# Shaping a minibinder against an HPr family phosphocarrier protein

Our target is an HPr family phosphocarrier protein from Gammaproteobacteria: MNPSNCATMITCHTTIINKLGLHARAAAKFVSTASAYGCDIQVGKDGQYVNGKSIMSVMMLAASKGTELELQFDGDDAEQAQAALLELINNRFDEAE

We start from this 79-residue minibinder: MSEEEIKRIARRNLRRRLKKLPILKSEREIEKAVREGVLFVLLKVKNASEEEIKRKVQEAIDMYVEAAEYLQEEYEANQ

Predicted complex (target, then binder):
Amino acid sequence: MNPSNCATMITCHTTIINKLGLHARAAAKFVSTASAYGCDIQVGKDGQYVNGKSIMSVMMLAASKGTELELQFDGDDAEQAQAALLELINNRFDEAE
Amino acid sequence: MSEEEIKRIARRNLRRRLKKLPILKSEREIEKAVREGVLFVLLKVKNASEEEIKRKVQEAIDMYVEAAEYLQEEYEANQ
């Protein structure tokens, strides 16, 4: 049995699909959603990871439409946080396009 | 220009700009933004002049304030 197997850590990949990408308004919605959860949330782009609850750090990713992000969730509410953020991203951060 | 001087400038600017945004005007949020914004600038500029560093710090502050205004609007819309 591999003792490093942790059931509370989730890693997934998602793609930015809204026209303007992860700009100021989208970043604010991301951080607002992420901050509702207690788990640790990391956002990766090109192998660099930032705190998903930090609006400055999330904006610094400058993820445009088509950019693939890696999301990491570690904590008791990781599944709920993942579902909320994927829904937000897949709904284009509530933008019309 | 020292890291501490950069932080002092950013802190002062953020306090002024965030006065009217209740959810992000706390000293705790300002210090978090200063720390992360200064790191962003220092990682992105190499061999930069003092003037370029100040300009980049101002750009980071402007981006942060714009996002903070949207977050405040979101809170108010959900009341």
């Amino acid at each position: 049995m591999n003792p490093s197997n942790c059931a509370t850590m989730i890693t997934c990949h998602t793609t930015i699909i809204n026209k303007l990408g992860l700009h100021a308004r989208a970043a604010a919605k991301f951080v607002s959603t992420a901050s509702a959860y207690g788990c640790d949330i990391q956002v990766g782009k090109d192998g660099q990871y930032v705190n998903g609850k930090s609006i400055m750090s999330v904006m610094m990713l400058a993820a445009s439409k088509g950019t693939e992000l890696e999301l990491q969730f570690d904590g008791d509410d990781a599944e709920q946080a993942q579902a909320a953020l994927l829904e937000l991203i897949n709904n284009r951060f509530d933008e019309a396009e | 220009m020292s890291e501490e001087e950069i932080k002092r400038i950013a802190r002062r600017n953020l306090r002024r700009r965030l006065k009217k945004l209740p959810i992000l005007k706390s000293e705790r949020e300002i210090e978090k933004a200063v720390r992360e914004g200064v790191l962003f600038v220092l990682l992105k500029v190499k061999n930069a002049s003092e003037e370029e560093i100040k300009r980049k710090v101002q750009e980071a502050i402007d981006m942060y304030v714009e996002a903070a205004e949207y977050l405040q609007e979101e809170y108010e819309a959900n009341q």

The site is largely helical. On one side, the target offers Ala24 and Ala28 among the polar Arg25, Lys29 and Ser32. On the other lies a hydrophobic patch of Ile55, Met56, Met59 and Met60. The binder's third helix spans both, and its second helix meets the methionines.

Every structure and binding outcome here comes from computation, with no experiment behind it. Each mutant is made from and compared with the parent sequence, meaning the best design so far.

## The third helix and its neighbours

We begin with L43K+E66L+A68S, which is predicted to be harmless. Binder position 66 rests against target Ala24 as either glutamate or leucine, the new Ser68 only grazes target Ile55, and position 43 still has no steady partner. With so little changed, we keep the parent sequence.

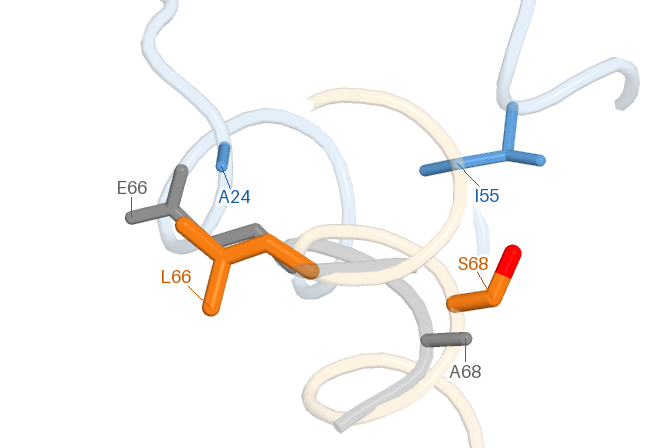
E66L and A68S beside target Ala24 and Ile55, with old side chains gray, new ones orange and target residues blue. Throughout, dashed lines are the polar contacts of just the one model drawn; only those that persist from model to model count as bonds in the text.

Next, E36D+A67V is expected neither to help nor to hurt. The shorter Asp36 keeps the hydrogen bond to target Ser54, and Val67 fits against target Ala24, Ile55 and Met59 just as alanine does. There seems to be room for a slightly larger nonpolar group, but neither swap is carried forward.

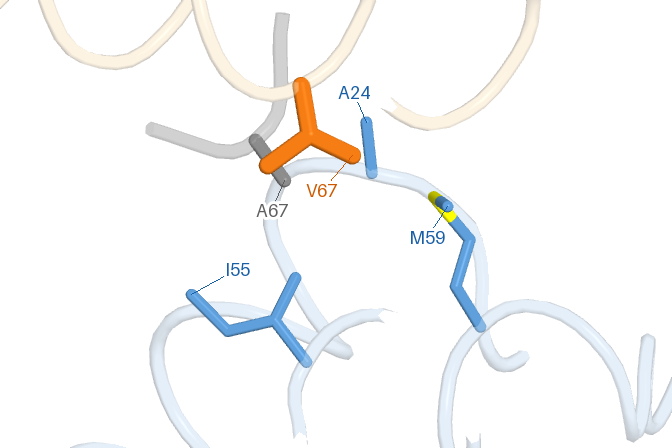
A67V with target Ala24, Ile55 and Met59.

M63Y+Y70V+E74W is predicted to be very harmful. In the parent sequence, Met63 touches target Met59, Tyr70 lies across target Ala24 and Arg25, and Glu74 forms a salt bridge with target Lys29. The mutant cannot be placed reliably on the target, and we cannot say which swap costs most.

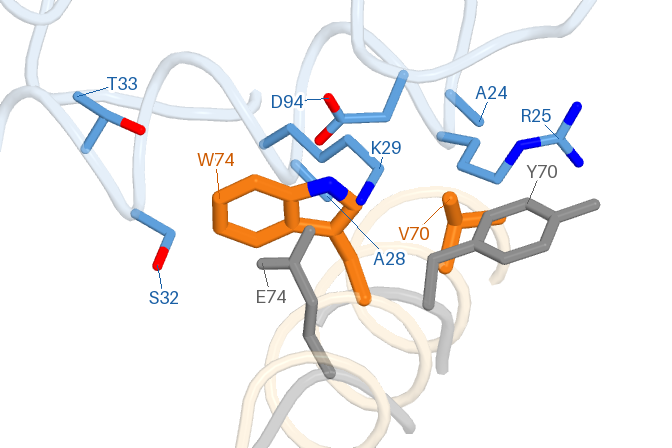
E74W and Y70V laid onto the parent's pose, near target Ala24, Arg25, Lys29 and Ser32.

What about Y70E+Y75N? It is expected to hurt, and its binding arrangement is uncertain. Binder Tyr75 has no steady contact at this stage, so suspicion falls on losing the Tyr70 ring, which covers target Ala24 and Arg25.

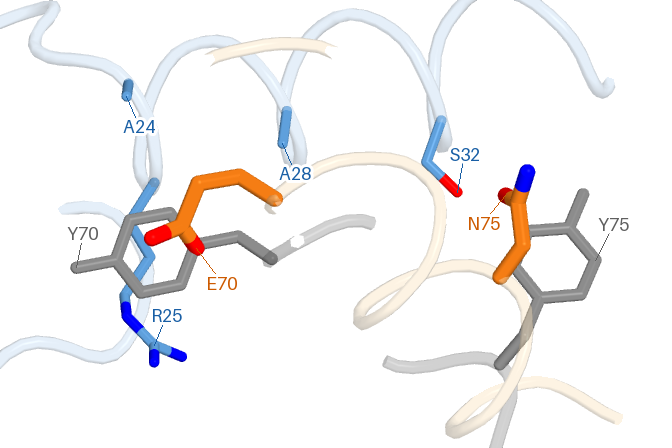
Y70E and Y75N with target Ala24, Arg25, Ala28 and Ser32.

For K32S+M63V+L71F, the prediction is harmful, with no dependable model of the complex. Binder Lys32 only brushes the target, whereas Met63 meets target Met59 and Leu71 meets target Ala28 and Ser32. Reshaping those two hydrophobic side chains may spoil the fit.

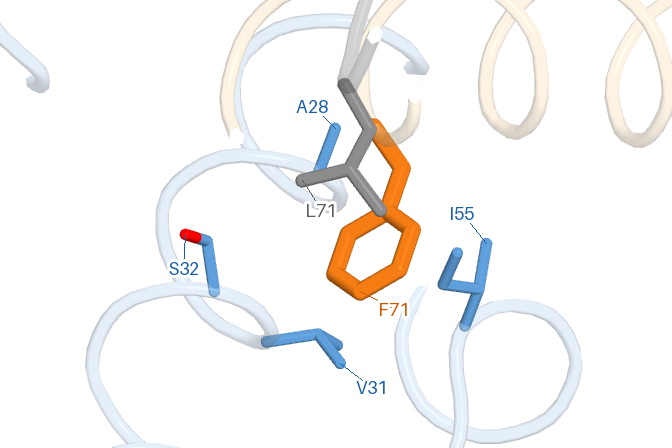
L71F with target Ala28, Val31, Ser32 and Ile55.

The pair E29A+A60R is expected to hurt. Binder Glu29 has no steady partner, and binder Ala60 just reaches target Met56. A long, charged arginine may sit badly beside that hydrophobic patch, though the mutant's placement is too uncertain to show it.

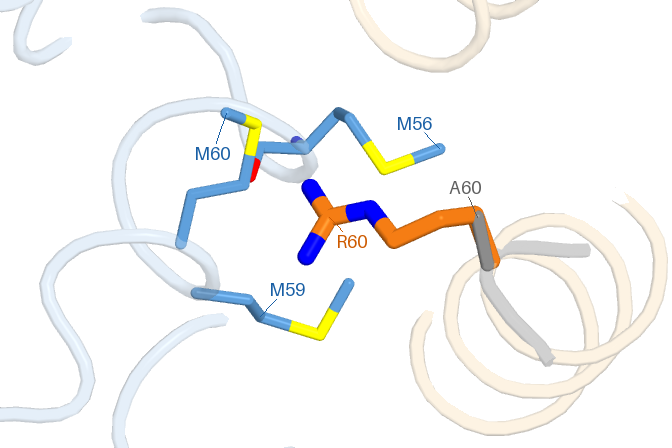
A60R laid onto the parent's pose, beside target Met56, Met59 and Met60.

## Around target Ile55 and the methionines

Now take L43K+A68F, which is predicted to be helpful. Neither position has a steady contact beforehand, but now Lys43 leans on target Met60 and Phe68 on target Ile55. Binder Phe40, Leu71 and Glu74 also gain contacts, while Glu36 loses its hydrogen bond and Tyr64 leaves target Ile55. Our first mutant carries L43K without benefit, which points toward the new ring burying hydrophobic surface, although nothing isolates it. This becomes the parent sequence.

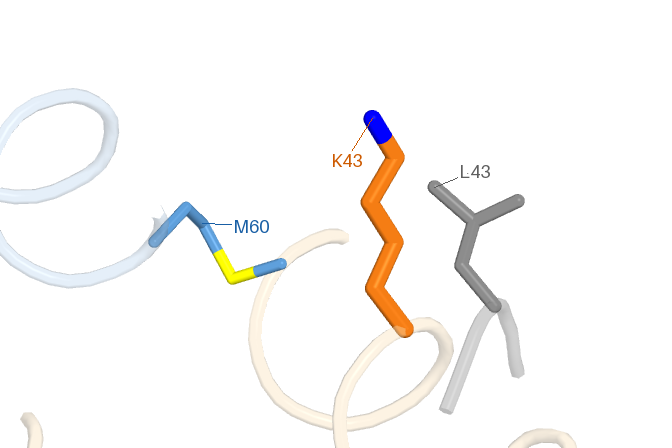
L43K beside target Met60, with the old binder laid onto the new pose.

F40R+F68K is expected to hurt badly, and no convincing complex emerges. In the parent sequence, Phe40 covers target Met56, Met59 and Met60, and Phe68 covers target Ile55. Burying charges in their place would probably cost hydration with little in return.

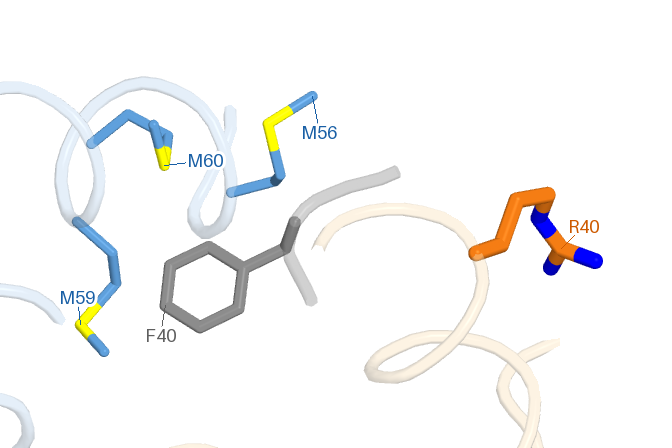
F40R laid onto the parent's pose, against target Met56, Met59 and Met60.

Then comes F40D+L71F+E73K, predicted to be very harmful. It replaces the ring on the target's methionines with an acid, enlarges binder Leu71, and reverses the charge of Glu73, the salt-bridge partner of target Arg25. Any of these could explain why the mutant finds no clear placement.

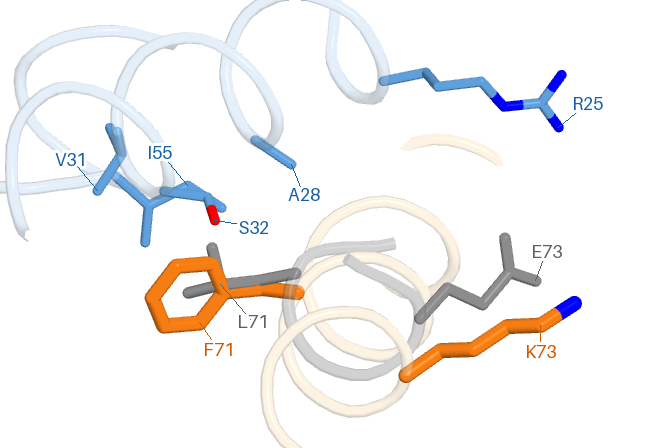
L71F and E73K with target Arg25, Ala28, Val31, Ser32 and Ile55.

## The edge near target Ser32

N13E+Y75L is expected to help, and it becomes the parent sequence. Binder position 13 has no steady target contact either way. Tyr75 by now rests on target Ser32, and leucine does the same. The contacts do not explain this gain.

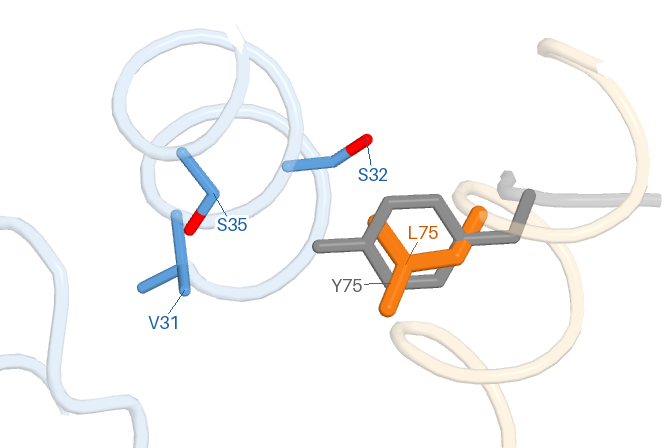
Y75L with target Val31, Ser32 and Ser35.

With Y64N+L71I+L75Q, we get a mutant predicted to be very harmful, and no trustworthy complex. Binder Tyr64 only skims target Met56, and Leu75 touches target Ser32, but Leu71 nestles among target Ala28, Val31, Ser32 and Ile55. Isoleucine branches nearer the backbone and may fit poorly there, while the other swaps remove hydrophobic surface.

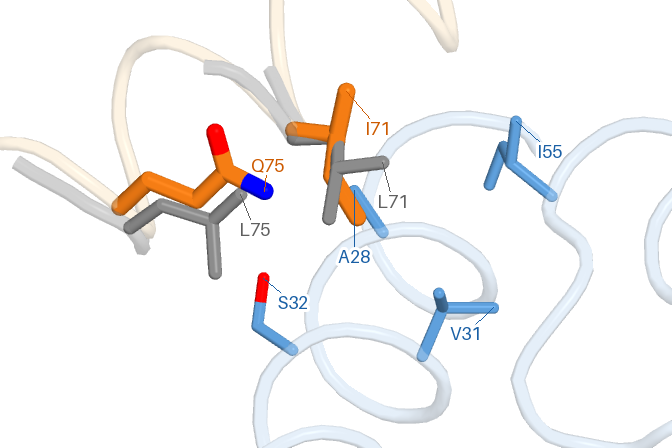
L71I and L75Q with target Ala28, Val31, Ser32 and Ile55.

## The centre and its flanks

F40M+Y64F+A67R is expected to hurt severely. Binder Ala67 tucks between target Ala24, Ile55 and Met59, where arginine is unlikely to fit. The Phe40 ring also disappears from target Met59 and Met60, while position 64 has little contact to lose. Without a reliable mutant structure, crowding remains an inference.

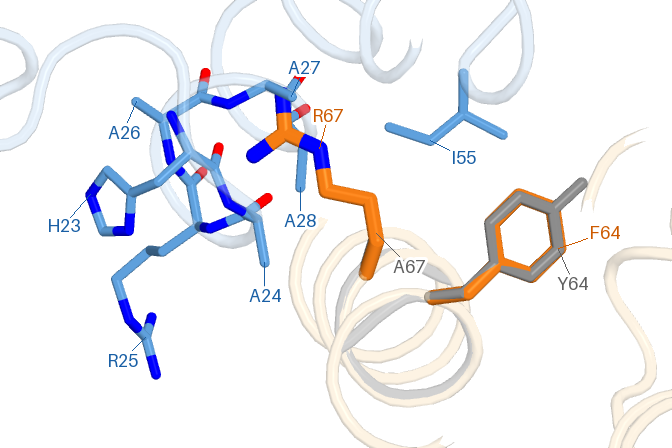
A67R and Y64F laid onto the parent's pose, near target His23, Ala24, Ala27, Ala28 and Ile55.

Consider F68M+E73L, predicted to be very harmful. Phe68 reaches both Ile55 and Met56 on the target, but methionine keeps only Ile55, and Leu73 gives up a faint contact with target Arg25. The binder shifts, its Lys32 and Glu36 leaving target Met56 and its Phe40 leaving target Met59. The ring at 68 may help seat both helices.

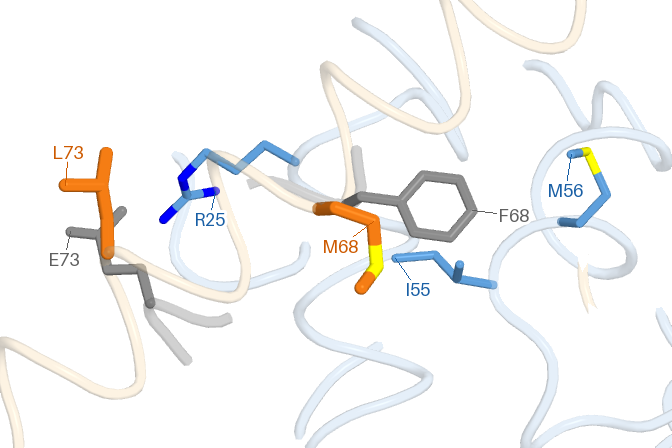
F68M and E73L with target Arg25, Ile55 and Met56.

F40I+E74M+N78Q is expected to hurt a great deal, leaving the binder's position unresolved. It removes the ring on target Met59 and Met60, removes the charge paired with target Lys29, and lengthens Asn78, which hydrogen-bonds to target Ser32. Both packing and polar pairing may suffer.

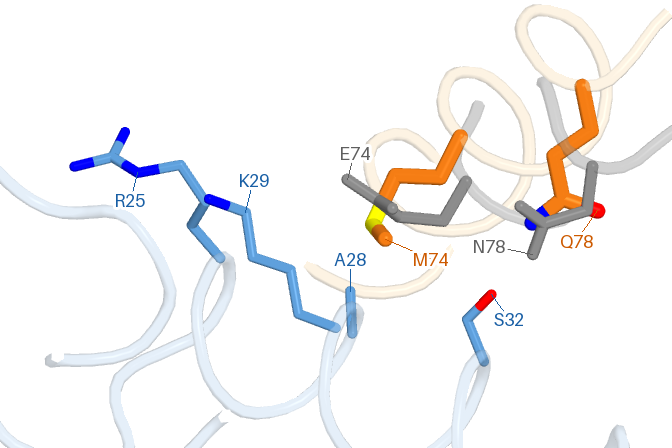
E74M and N78Q with target Arg25, Ala28, Lys29 and Ser32.

How about A67H+N78L? It is predicted to be very harmful. His67 keeps alanine's neighbours, but Leu78 cannot hydrogen-bond to target Ser32, and binder Lys43 loses its hydrogen bond to the backbone of target Met60. Perhaps the bulkier histidine touches the same residues while fitting them less well.

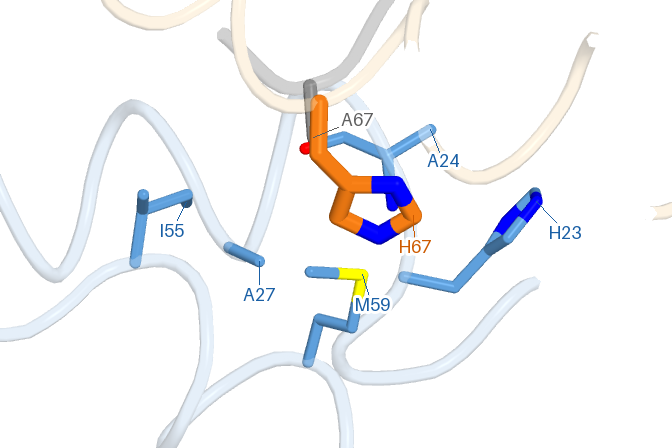
A67H with target His23, Ala24, Ala27, Ile55 and Met59.

E36Y+Y64F+L75Y is expected to help. Tyr36 lies on target Met56 as glutamate does, and an aromatic ring plausibly suits methionine better. Phe64 only grazes the target, while the restored Tyr75 keeps the contact with target Ser32 and adds a hydrogen bond to target Ser35. We cannot divide the credit, and all three enter the parent sequence.

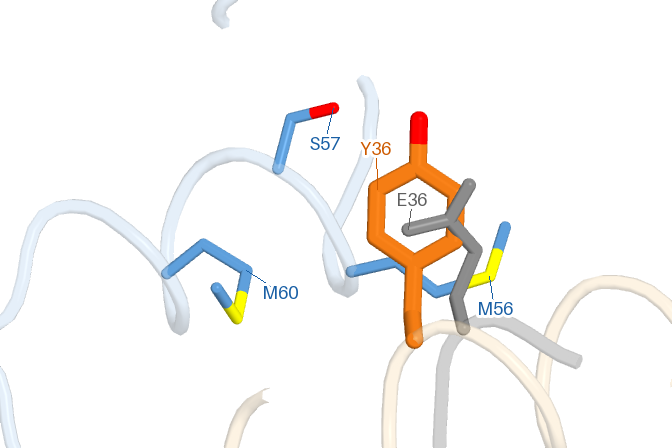
E36Y with target Met56, Ser57 and Met60.

A67S+L71F is predicted to be very harmful. Ser67 keeps alanine's contacts but brings a hydroxyl into nonpolar surroundings, and Phe71 loses leucine's contact with target Ile55. Binder Glu74 loses its salt bridge and Tyr75 lets go of target Ser32 and Ser35, suggesting that this end of the helix sits less well. The parent sequence stays.

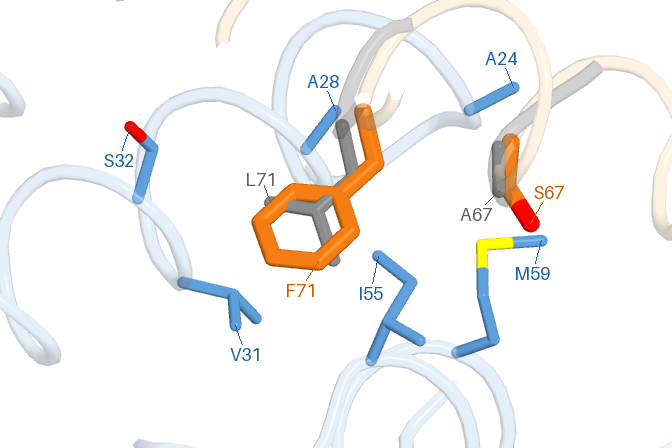
L71F and A67S with target Ala24, Ala28, Val31, Ser32, Ile55 and Met59.

## The whole interface

Our best design carries N13E+E36Y+L43K+Y64F+A68F, and is predicted to bind far better than the start, with a confidently modelled interface: MSEEEIKRIARRELRRRLKKLPILKSEREIEKAVRYGVLFVLKKVKNASEEEIKRKVQEAIDMFVEAFEYLQEEYEANQ

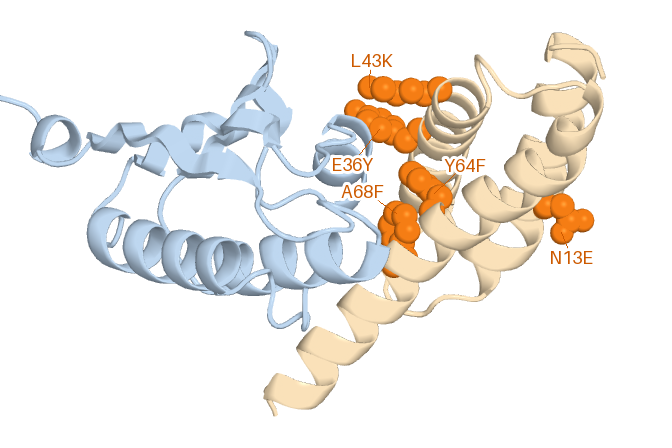
The final complex, with the target pale blue, the binder pale orange and side chains that differ from the start as orange spheres.

So what does this target want? The swaps come in groups, so lessons about single positions are inferences. The predictions favor aromatic rings over the target's hydrophobic patch: binder Phe40 on Met59 and Met60, Phe68 on Ile55 and Met56, and perhaps Tyr36 on Met56, with binder Met63 alongside on Met59. At the binder's centre, they favor a small nonpolar residue at 67, alanine or valine, and leucine at 71.

Around that core, they favor keeping binder Tyr70 over target Ala24 and Arg25, acids at 73 and 74 facing target Arg25 and Lys29, and hydrogen bonds from Lys43 to the target's Met60 backbone and from Tyr75 to its Ser35. They argue against charges at binder positions 40 and 68, bulky or polar side chains at 67, and trading Leu71 for phenylalanine or isoleucine.